# Side-chain swaps in a minibinder against ribonuclease VapC

The starting design is a 73-residue minibinder that rests its fourth helix, and the loop leading into it, against ribonuclease VapC from Chloroflexota.

Target sequence: MRATFDTHALIWYLLSDSRLSIVARSLLDEIFQSGDSVGIPSICLVEIVYLVEKQRVPDHTLDLLQRELRERDKFFVVVSLDEQIALRVADIDRATVPELPDRVIAATALHLGVPLITRDHKIHASGIETIW

Starting binder: MTRAERRRRFRRLLAEEGPGFNEFRRRHPAAGERLARELASEYLSLPDFPPEQLRFLFEREMARALRRARAAQ

This is the structural model for those sequences.
């Protein structure tokens, strides 16, 4: 596993949206071509459901995600919020990263020991290795 | 989009955006034909997504299918 998504980076990748940075897209394309994996914190799935329900992202976003998750090559790997990751949230400073979903996402990347693909300046400021 | 329109778009994508597939097909005609039928079946079965998503999915499925086919040779 070479990297972990945050929620918006995942959405922008699925939708071919230009808000995904050139650096992030180039890394993701290289990971895909090499047959490696990118982690998806399971809370990102919940956030996408909420965003679709609030009409903040297109309805077909979930269909695109589920199609990728069914592929045999395991390019996308959902990473469960298990006990180890849940307790790792304590290592993500709440004053720097105040939102619970963001802390869980950062803790997932920290636990996996891989960079987080994120535009979020607060996560970057927390000392998590980020790519943008 | 009608099925006939979807089929015409598939043929354009394959001809214009699949140079690696075309080289593979020349080297391995029987495997290339099986691969073309697989790609057509997948593309024609897709929901009526916006064009940019259809192209994205086609490019990814092409890359995956070529990787599998090359490994089998």
């Amino acid at each position: 596993m070479r990297a972990t998504f945050d929620t918006h980076a995942l959405i922008w990748y699925l939708l071919s949206d230009s808000r995904l940075s050139i650096v992030a897209r180039s890394l993701l394309d290289e990971i895909f071509q090499s047959g490696d994996s990118v982690g998806i914190p399971s809370i990102c799935l919940v956030e996408i459901v909420y965003l679709v329900e609030k009409q903040r992202v297109p309805d077909h976003t979930l269909d695109l995600l589920q199609r990728e998750l069914r592929e045999r090559d395991k390019f996308f790997v959902v990473v469960s919020l298990d006990e180890q990751i849940a307790l790792r949230v304590a290592d993500i400073d709440r004053a720097t990263v105040p939102e619970l979903p963001d802390r869980v996402i950062a803790a997932t990347a920290l636990h996996l020991g891989v960079p987080l693909i994120t535009r979020d300046h607060k996560i970057h400021a927390s000392g998590i290795e980020t790519i943008w | 989009m009608t099925r006939a329109e979807r089929r015409r778009r598939f043929r354009r994508l394959l001809a214009e955006e699949g140079p690696g597939f075309n080289e593979f097909r020349r080297r391995h005609p029987a495997a290339g034909e099986r691969l073309a039928r697989e790609l057509a079946s997948e593309y024609l079965s897709l929901p009526d997504f916006p064009p940019e998503q259809l192209r994205f999915l086609f490019e990814r499925e092409m890359a995956r299918a070529l990787r599998r086919a090359r490994a089998a040779q």

The binder's loop lies against target H60, D63 and L64. Its helix runs past target L15, Y13 and F32 and presents arginines to an acidic patch formed by target E68, E71 and D73. All structures and changes in binding described here are computed, and none is measured. Each mutant is compared with the parent, the best design up to that point.

## P50A

Binder P50, in the loop, packs against target H60. Swapping it for alanine is computed to be unfavorable, and the mutant has no reliable pose. The proline ring may both supply contact and hold the loop in shape.

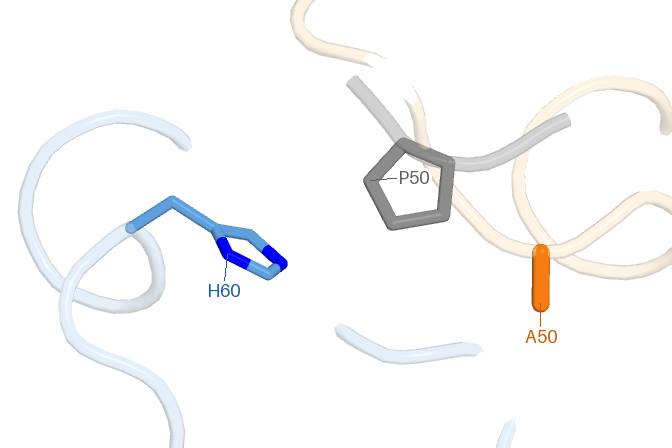
P50A is shown beside target H60, with the old side chain in gray, the new one in orange and target residues in blue. Throughout, dashed lines are the polar contacts of just the one model drawn; the description keeps to bonds found in a majority of the models.

## P47N

Binder P47, in the same loop, only grazes target D63 and R67. Asparagine here is computed to be unfavorable, leaving the placement uncertain. So little contact hardly explains the loss, which may instead reflect a more flexible loop.

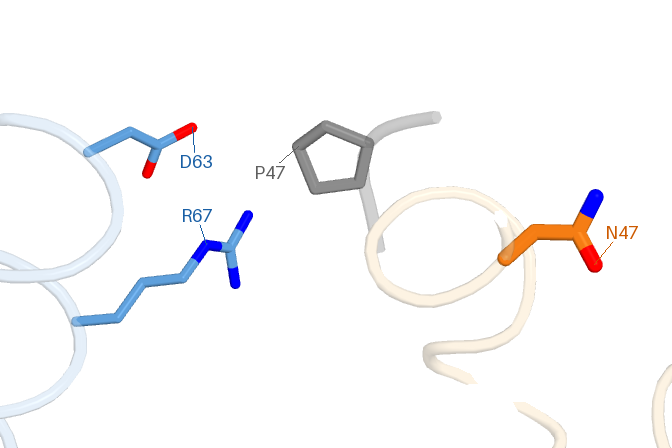
P47N, overlaid on the parent's pose, is shown with target D63 and R67.

## R60L

Binder R60, on helix 4, hydrogen-bonds to target Y13, packs against Y13, F32 and F75, and forms a salt bridge with E68. The swap to leucine is computed to be unfavorable, and no dependable complex emerges. Leucine could pack against aromatic rings, but it can replace neither polar interaction.

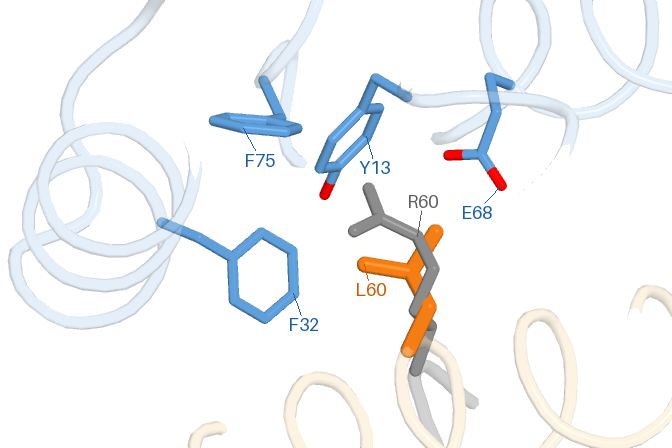
R60L is shown among target Y13, F32, E68 and F75.

## F56L

One helical turn earlier, binder F56 packs against target Y13. Leucine in its place is computed to be strongly unfavorable, with no settled pose. It probably gives up the aromatic contact without offering anything in exchange.

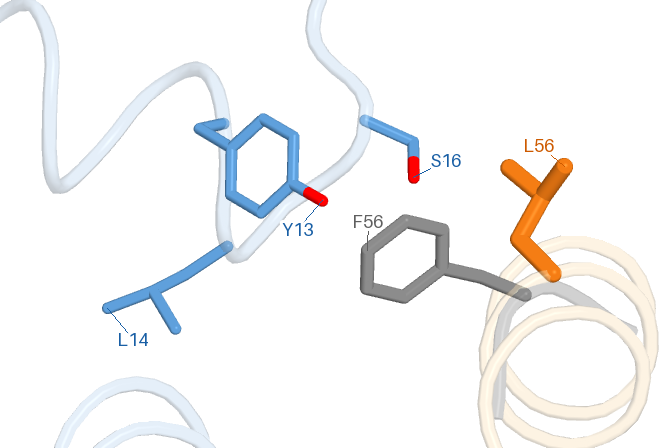
F56L is shown near target Y13, L14 and S16.

## F56L, L57W, R60L and R64Y

This mutant combines F56L and R60L with further swaps on helix 4. Binder L57 packs against target L64, while binder R64 packs against target F32, E71 and D73 and forms salt bridges with E68 and D73. Together the swaps are computed to be strongly unfavorable, and the binder cannot be placed reliably. Both arginines facing target E68 are gone, although F56L alone already carries a large penalty.

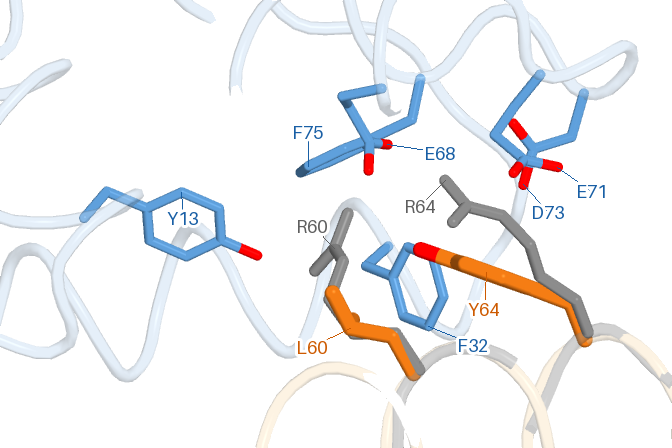
R64Y and R60L, overlaid on the parent's pose, are shown with target Y13, F32, E68, E71, D73 and F75.

## L46M, F49L, Q53N and F56A

In the binder's loop, L46 brushes target R67, and F49 packs against target H60, D63 and L64. On helix 4, Q53 hydrogen-bonds to the backbone of target L15 and packs against L15 and L64, while F56 meets target Y13. The set is computed to be unfavorable and yields no trustworthy pose. Smaller side chains at 49, 53 and 56 plausibly thin the interface, but their effects cannot be separated.

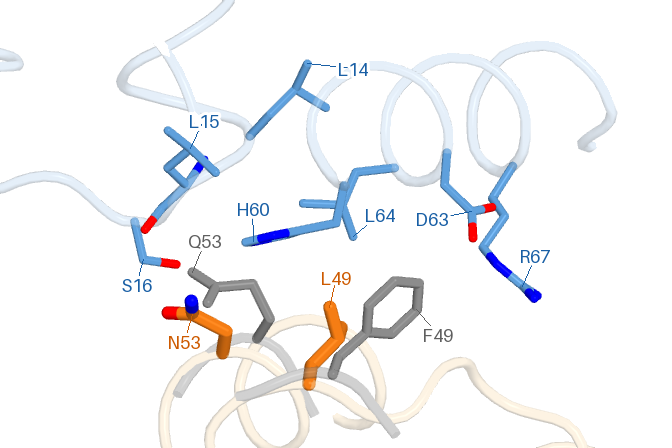
Q53N and F49L, overlaid on the parent's pose, are shown with target L15, H60, D63, L64 and their neighbors.

## F56D

Binder F56, which packs against target Y13, now becomes aspartate. The swap is computed to be favorable, and this mutant becomes the parent. D56 hydrogen-bonds to target S16. Elsewhere, binder R60 gains packing against target E68, and binder L57 loses its packing against target L64. The contrast with leucine suggests that the ring is dispensable when its replacement finds a polar partner.

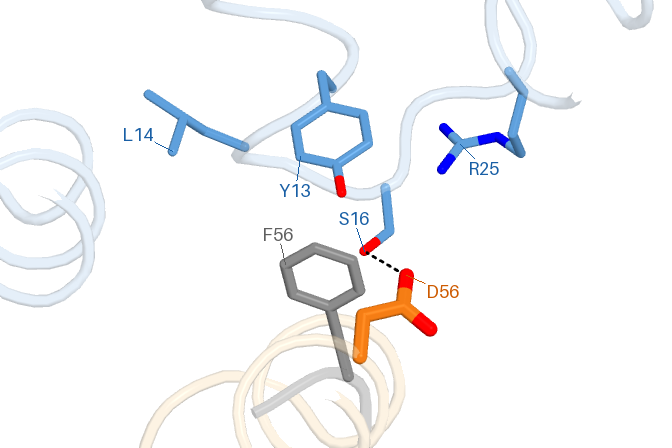
F56D is shown with target Y13, L14, S16 and R25.

## S45L, F49Y, D56P and E61I

Binder S45, on helix 3, has no steady target contact, and F49 packs against target H60, D63, L64 and R67. Binder D56 bonds to target S16, and E61 sits near the like-charged target E71. This combination is computed to be strongly unfavorable, and its pose is unresolved. Proline is a likely culprit, since it removes the S16 bond and tends to disrupt helices, but it is not tested alone.

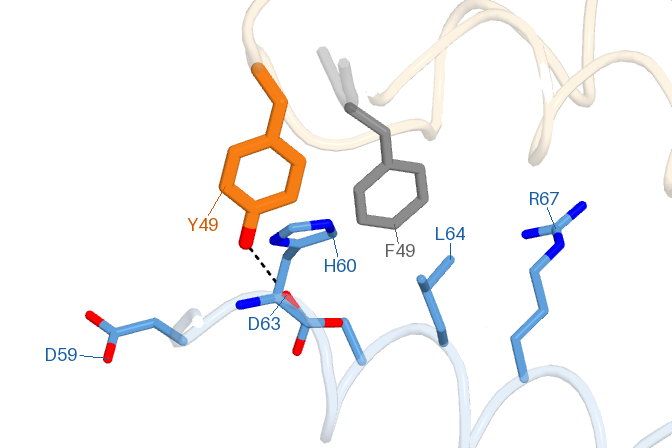
F49Y is shown with target D59, H60, D63, L64 and R67.

## E52F and R67F

Both binder residues lie on helix 4 and make only glancing contact, E52 with target S16 and R67 with target F32, Q33, G35 and D73. Placing phenylalanine at both is computed to be strongly unfavorable, with no credible placement. The light contacts explain little, though bulky rings may suit these largely polar edges poorly.

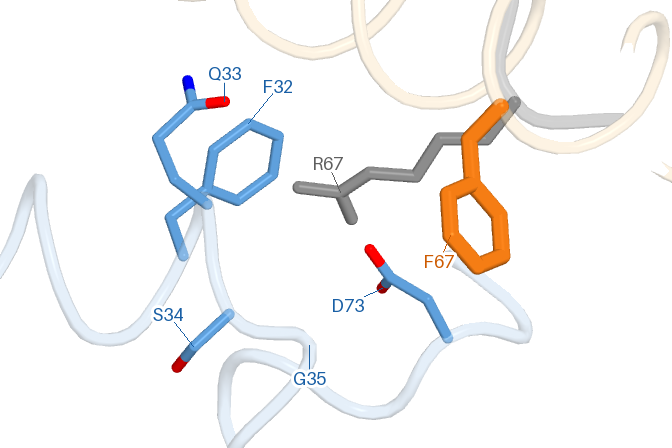
R67F, overlaid on the parent's pose, is shown with target F32, Q33, S34, G35 and D73.

## L57Y and R60Q

Binder L57 now lightly touches target L64, R67 and E68. Binder R60 retains its bonds to target Y13 and E68 and its aromatic packing. The pair of swaps is computed to be strongly unfavorable, leaving no well-defined complex. Glutamine can hydrogen-bond but lacks arginine's reach and charge, and tyrosine may add crowding.

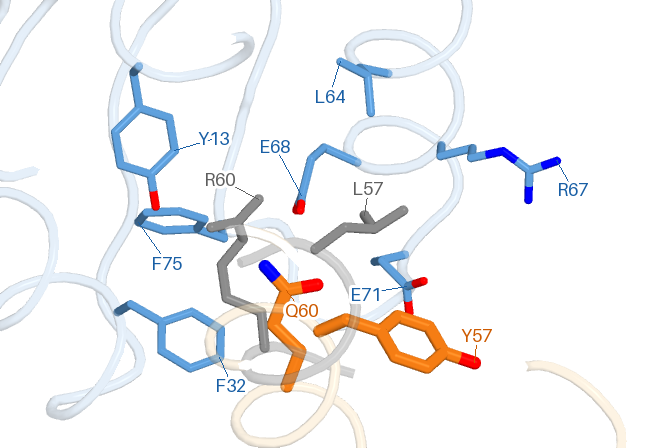
R60Q and L57Y, overlaid on the parent's pose, are shown with target Y13, F32, L64, E68 and nearby residues.

## P47G, Q53A, R64I and R67P

In this parent, binder P47 packs against target R67, and Q53 hydrogen-bonds to target H60 and the L15 backbone. Binder R64 pairs with target E68 and D73, while binder R67 skims the region around target F32. Changing all four is computed to be strongly unfavorable, and the pose becomes uncertain. Lost polar contacts, a looser loop and a proline within the helix could each contribute.

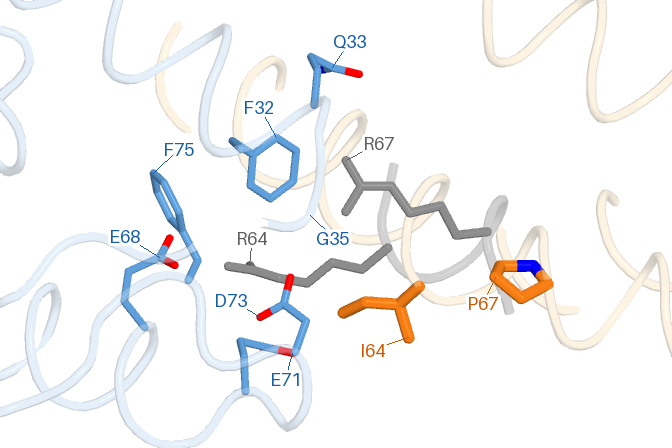
R64I and R67P, overlaid on the parent's pose, are shown with target F32, E68, E71, D73 and nearby residues.

## P19A

Binder P19, on helix 2, has no steady contact with the target. Its swap to alanine is computed to be unfavorable. A19 also stays clear of the target, yet binder P47 stops packing against target R67, and binder R60 against target E68 and F75. An indirect shift in the binder's fold is a possible cause.

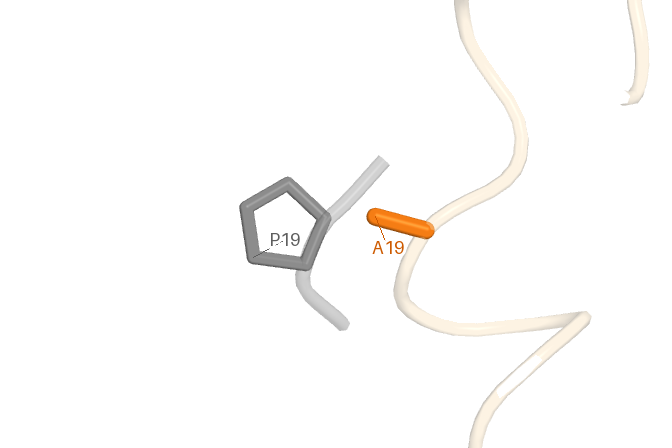
P19A is shown with no target residue close enough to draw.

## F49Y and E61Q

Binder F49 packs against target H60, D63, L64 and R67, and binder E61 lies close to the negative charge of target E71. These swaps are computed to be favorable, and both pass into the new parent. Y49 keeps the packing against target H60, L64 and R67 and adds hydrogen bonds to D63 and R67. Q61 makes no steady contact but presumably relieves repulsion. Either swap may account for the gain, and the result suggests that F49Y was not the main problem in its earlier combination.

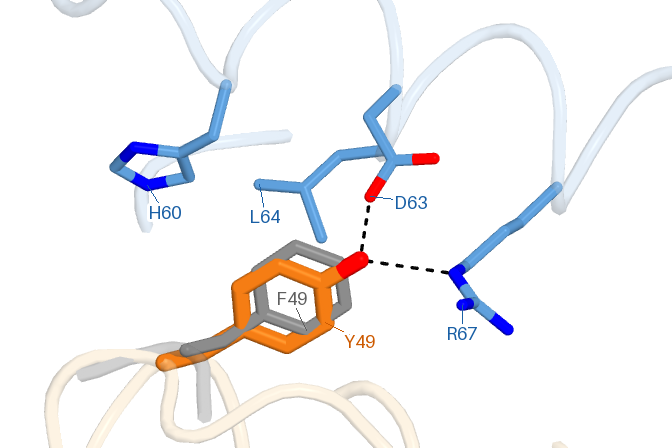
F49Y is shown with target H60, D63, L64 and R67.

## R60V

Binder R60 still packs against target Y13, F32 and F75 and bonds to Y13 and E68. Valine here is computed to be strongly unfavorable, and no convincing pose remains. Like leucine, it is shorter than arginine and uncharged, so it probably cannot link the aromatic and acidic patches.

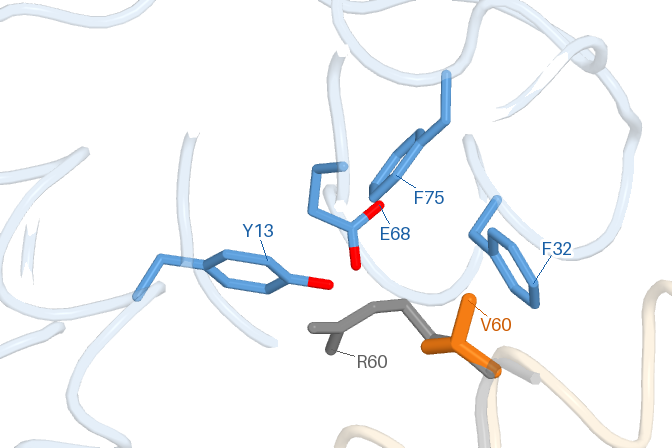
R60V, overlaid on the parent's pose, is shown with target Y13, F32, E68 and F75.

## R8A, R9L, L35V and Q53I

Binder R8 and R9 on helix 1 and L35 on helix 3 have no steady target contacts. Binder Q53 packs against target L15 and hydrogen-bonds to its backbone and to target H60. The set is computed to be favorable and is carried forward as the parent.

I53 packs against target L15 and L64, while the other new residues remain off the interface. Binder D56 gains a salt bridge with target R25, and L57 regains target L64. Binder Y49 loses packing against target R67, as does binder R64 against target D73. A nonpolar side chain between two leucines is a plausible source of the gain, but the distant swaps may also contribute.

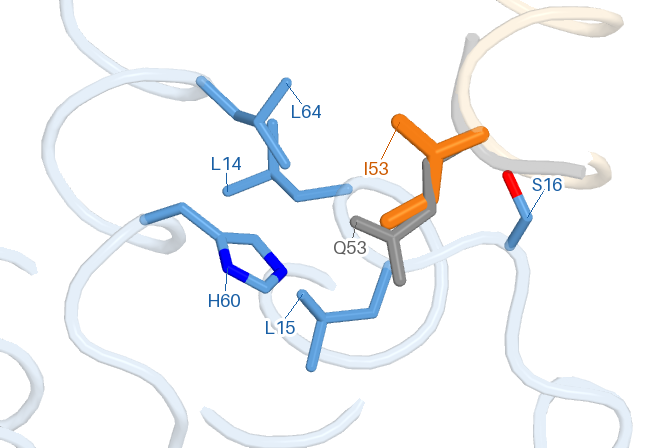
Q53I is shown with target L14, L15, S16, H60 and L64.

## A36G and S45A

Binder A36 and S45 lie on helix 3, without steady target contacts. Swapping them is computed to be roughly neutral, so the parent is retained. Neither new residue engages the target, and the loss of binder L57's packing against target L64 appears to cost little.

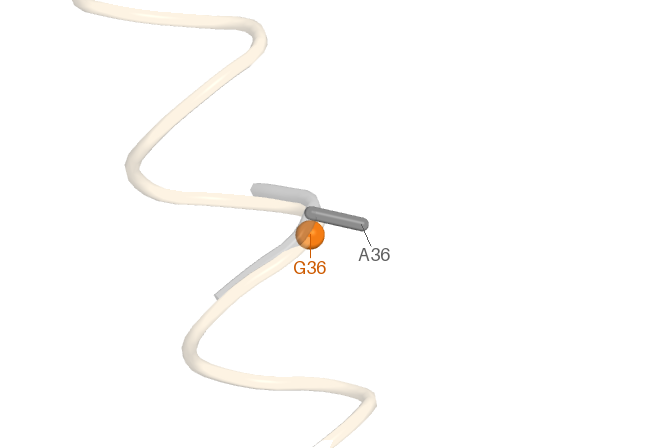
A36G is shown with no target residue within drawing range.

## E52K, L57E, R60H and R64L

Binder E52 packs against target S16 and makes a backbone hydrogen bond with it, and L57 packs against target L64. Binder R60 contacts target Y13, F32 and E68, while R64 packs against F32 and forms salt bridges with E68, E71 and D73. The combined swap is computed to be strongly unfavorable, with no reliable docking. It removes both central arginines and puts an acid near the acidic patch, which probably spoils the charge match.

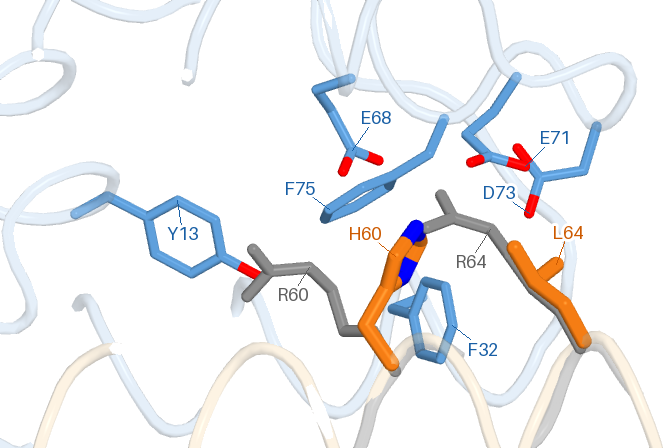
R64L and R60H, overlaid on the parent's pose, are shown with target Y13, F32, E68, E71, D73 and F75.

## The final design and what the target favors

The best design carries R8A, R9L, L35V, F49Y, Q53I, D at position 56 (F56D) and E61Q. Its predicted binding is far better than that of the starting design, and its interface is modelled with confidence.

Final binder: MTRAERRALFRRLLAEEGPGFNEFRRRHPAAGERVARELASEYLSLPDYPPEILRDLFERQMARALRRARAAQ

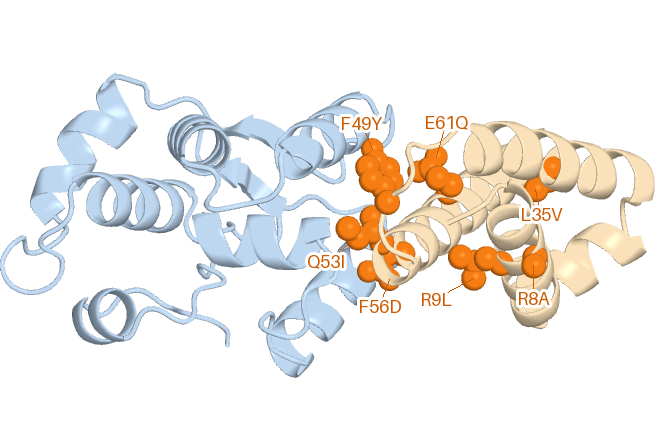
The final complex is shown with the target in pale blue, the binder in pale orange and side chains that differ from the start as orange spheres.

The predictions favor arginines along helix 4 of the binder. R60 is the best supported, reaching target Y13, F32 and E68, and every mutant that replaces it is computed to bind less well. Binder R64 pairs with target E68, E71 and D73, and binder R67 with target D73 and the backbone of F32 and Q33, though both are changed only in combinations. Between them, the small binder A63 rests against target F32.

Toward the start of the helix, the predictions favor aspartate at binder position 56, facing target S16 and R25, with binder E52 also meeting S16. With less direct evidence, they favor nonpolar residues at 53 and 57 against the target's L15 and L64 patch, and tyrosine at 49 to pack against target H60 and L64 and bond to D63. They also favor a neutral amide at 61, which hydrogen-bonds to target E71 in the final model.

The changes to avoid, on these predictions, are shorter or uncharged residues at binder position 60, leucine at 56 and loss of the prolines at 19, 47 and 50. New prolines in helix 4, acids facing the acidic patch and phenylalanines at 52 and 67 also look risky, although they are tested only alongside other swaps.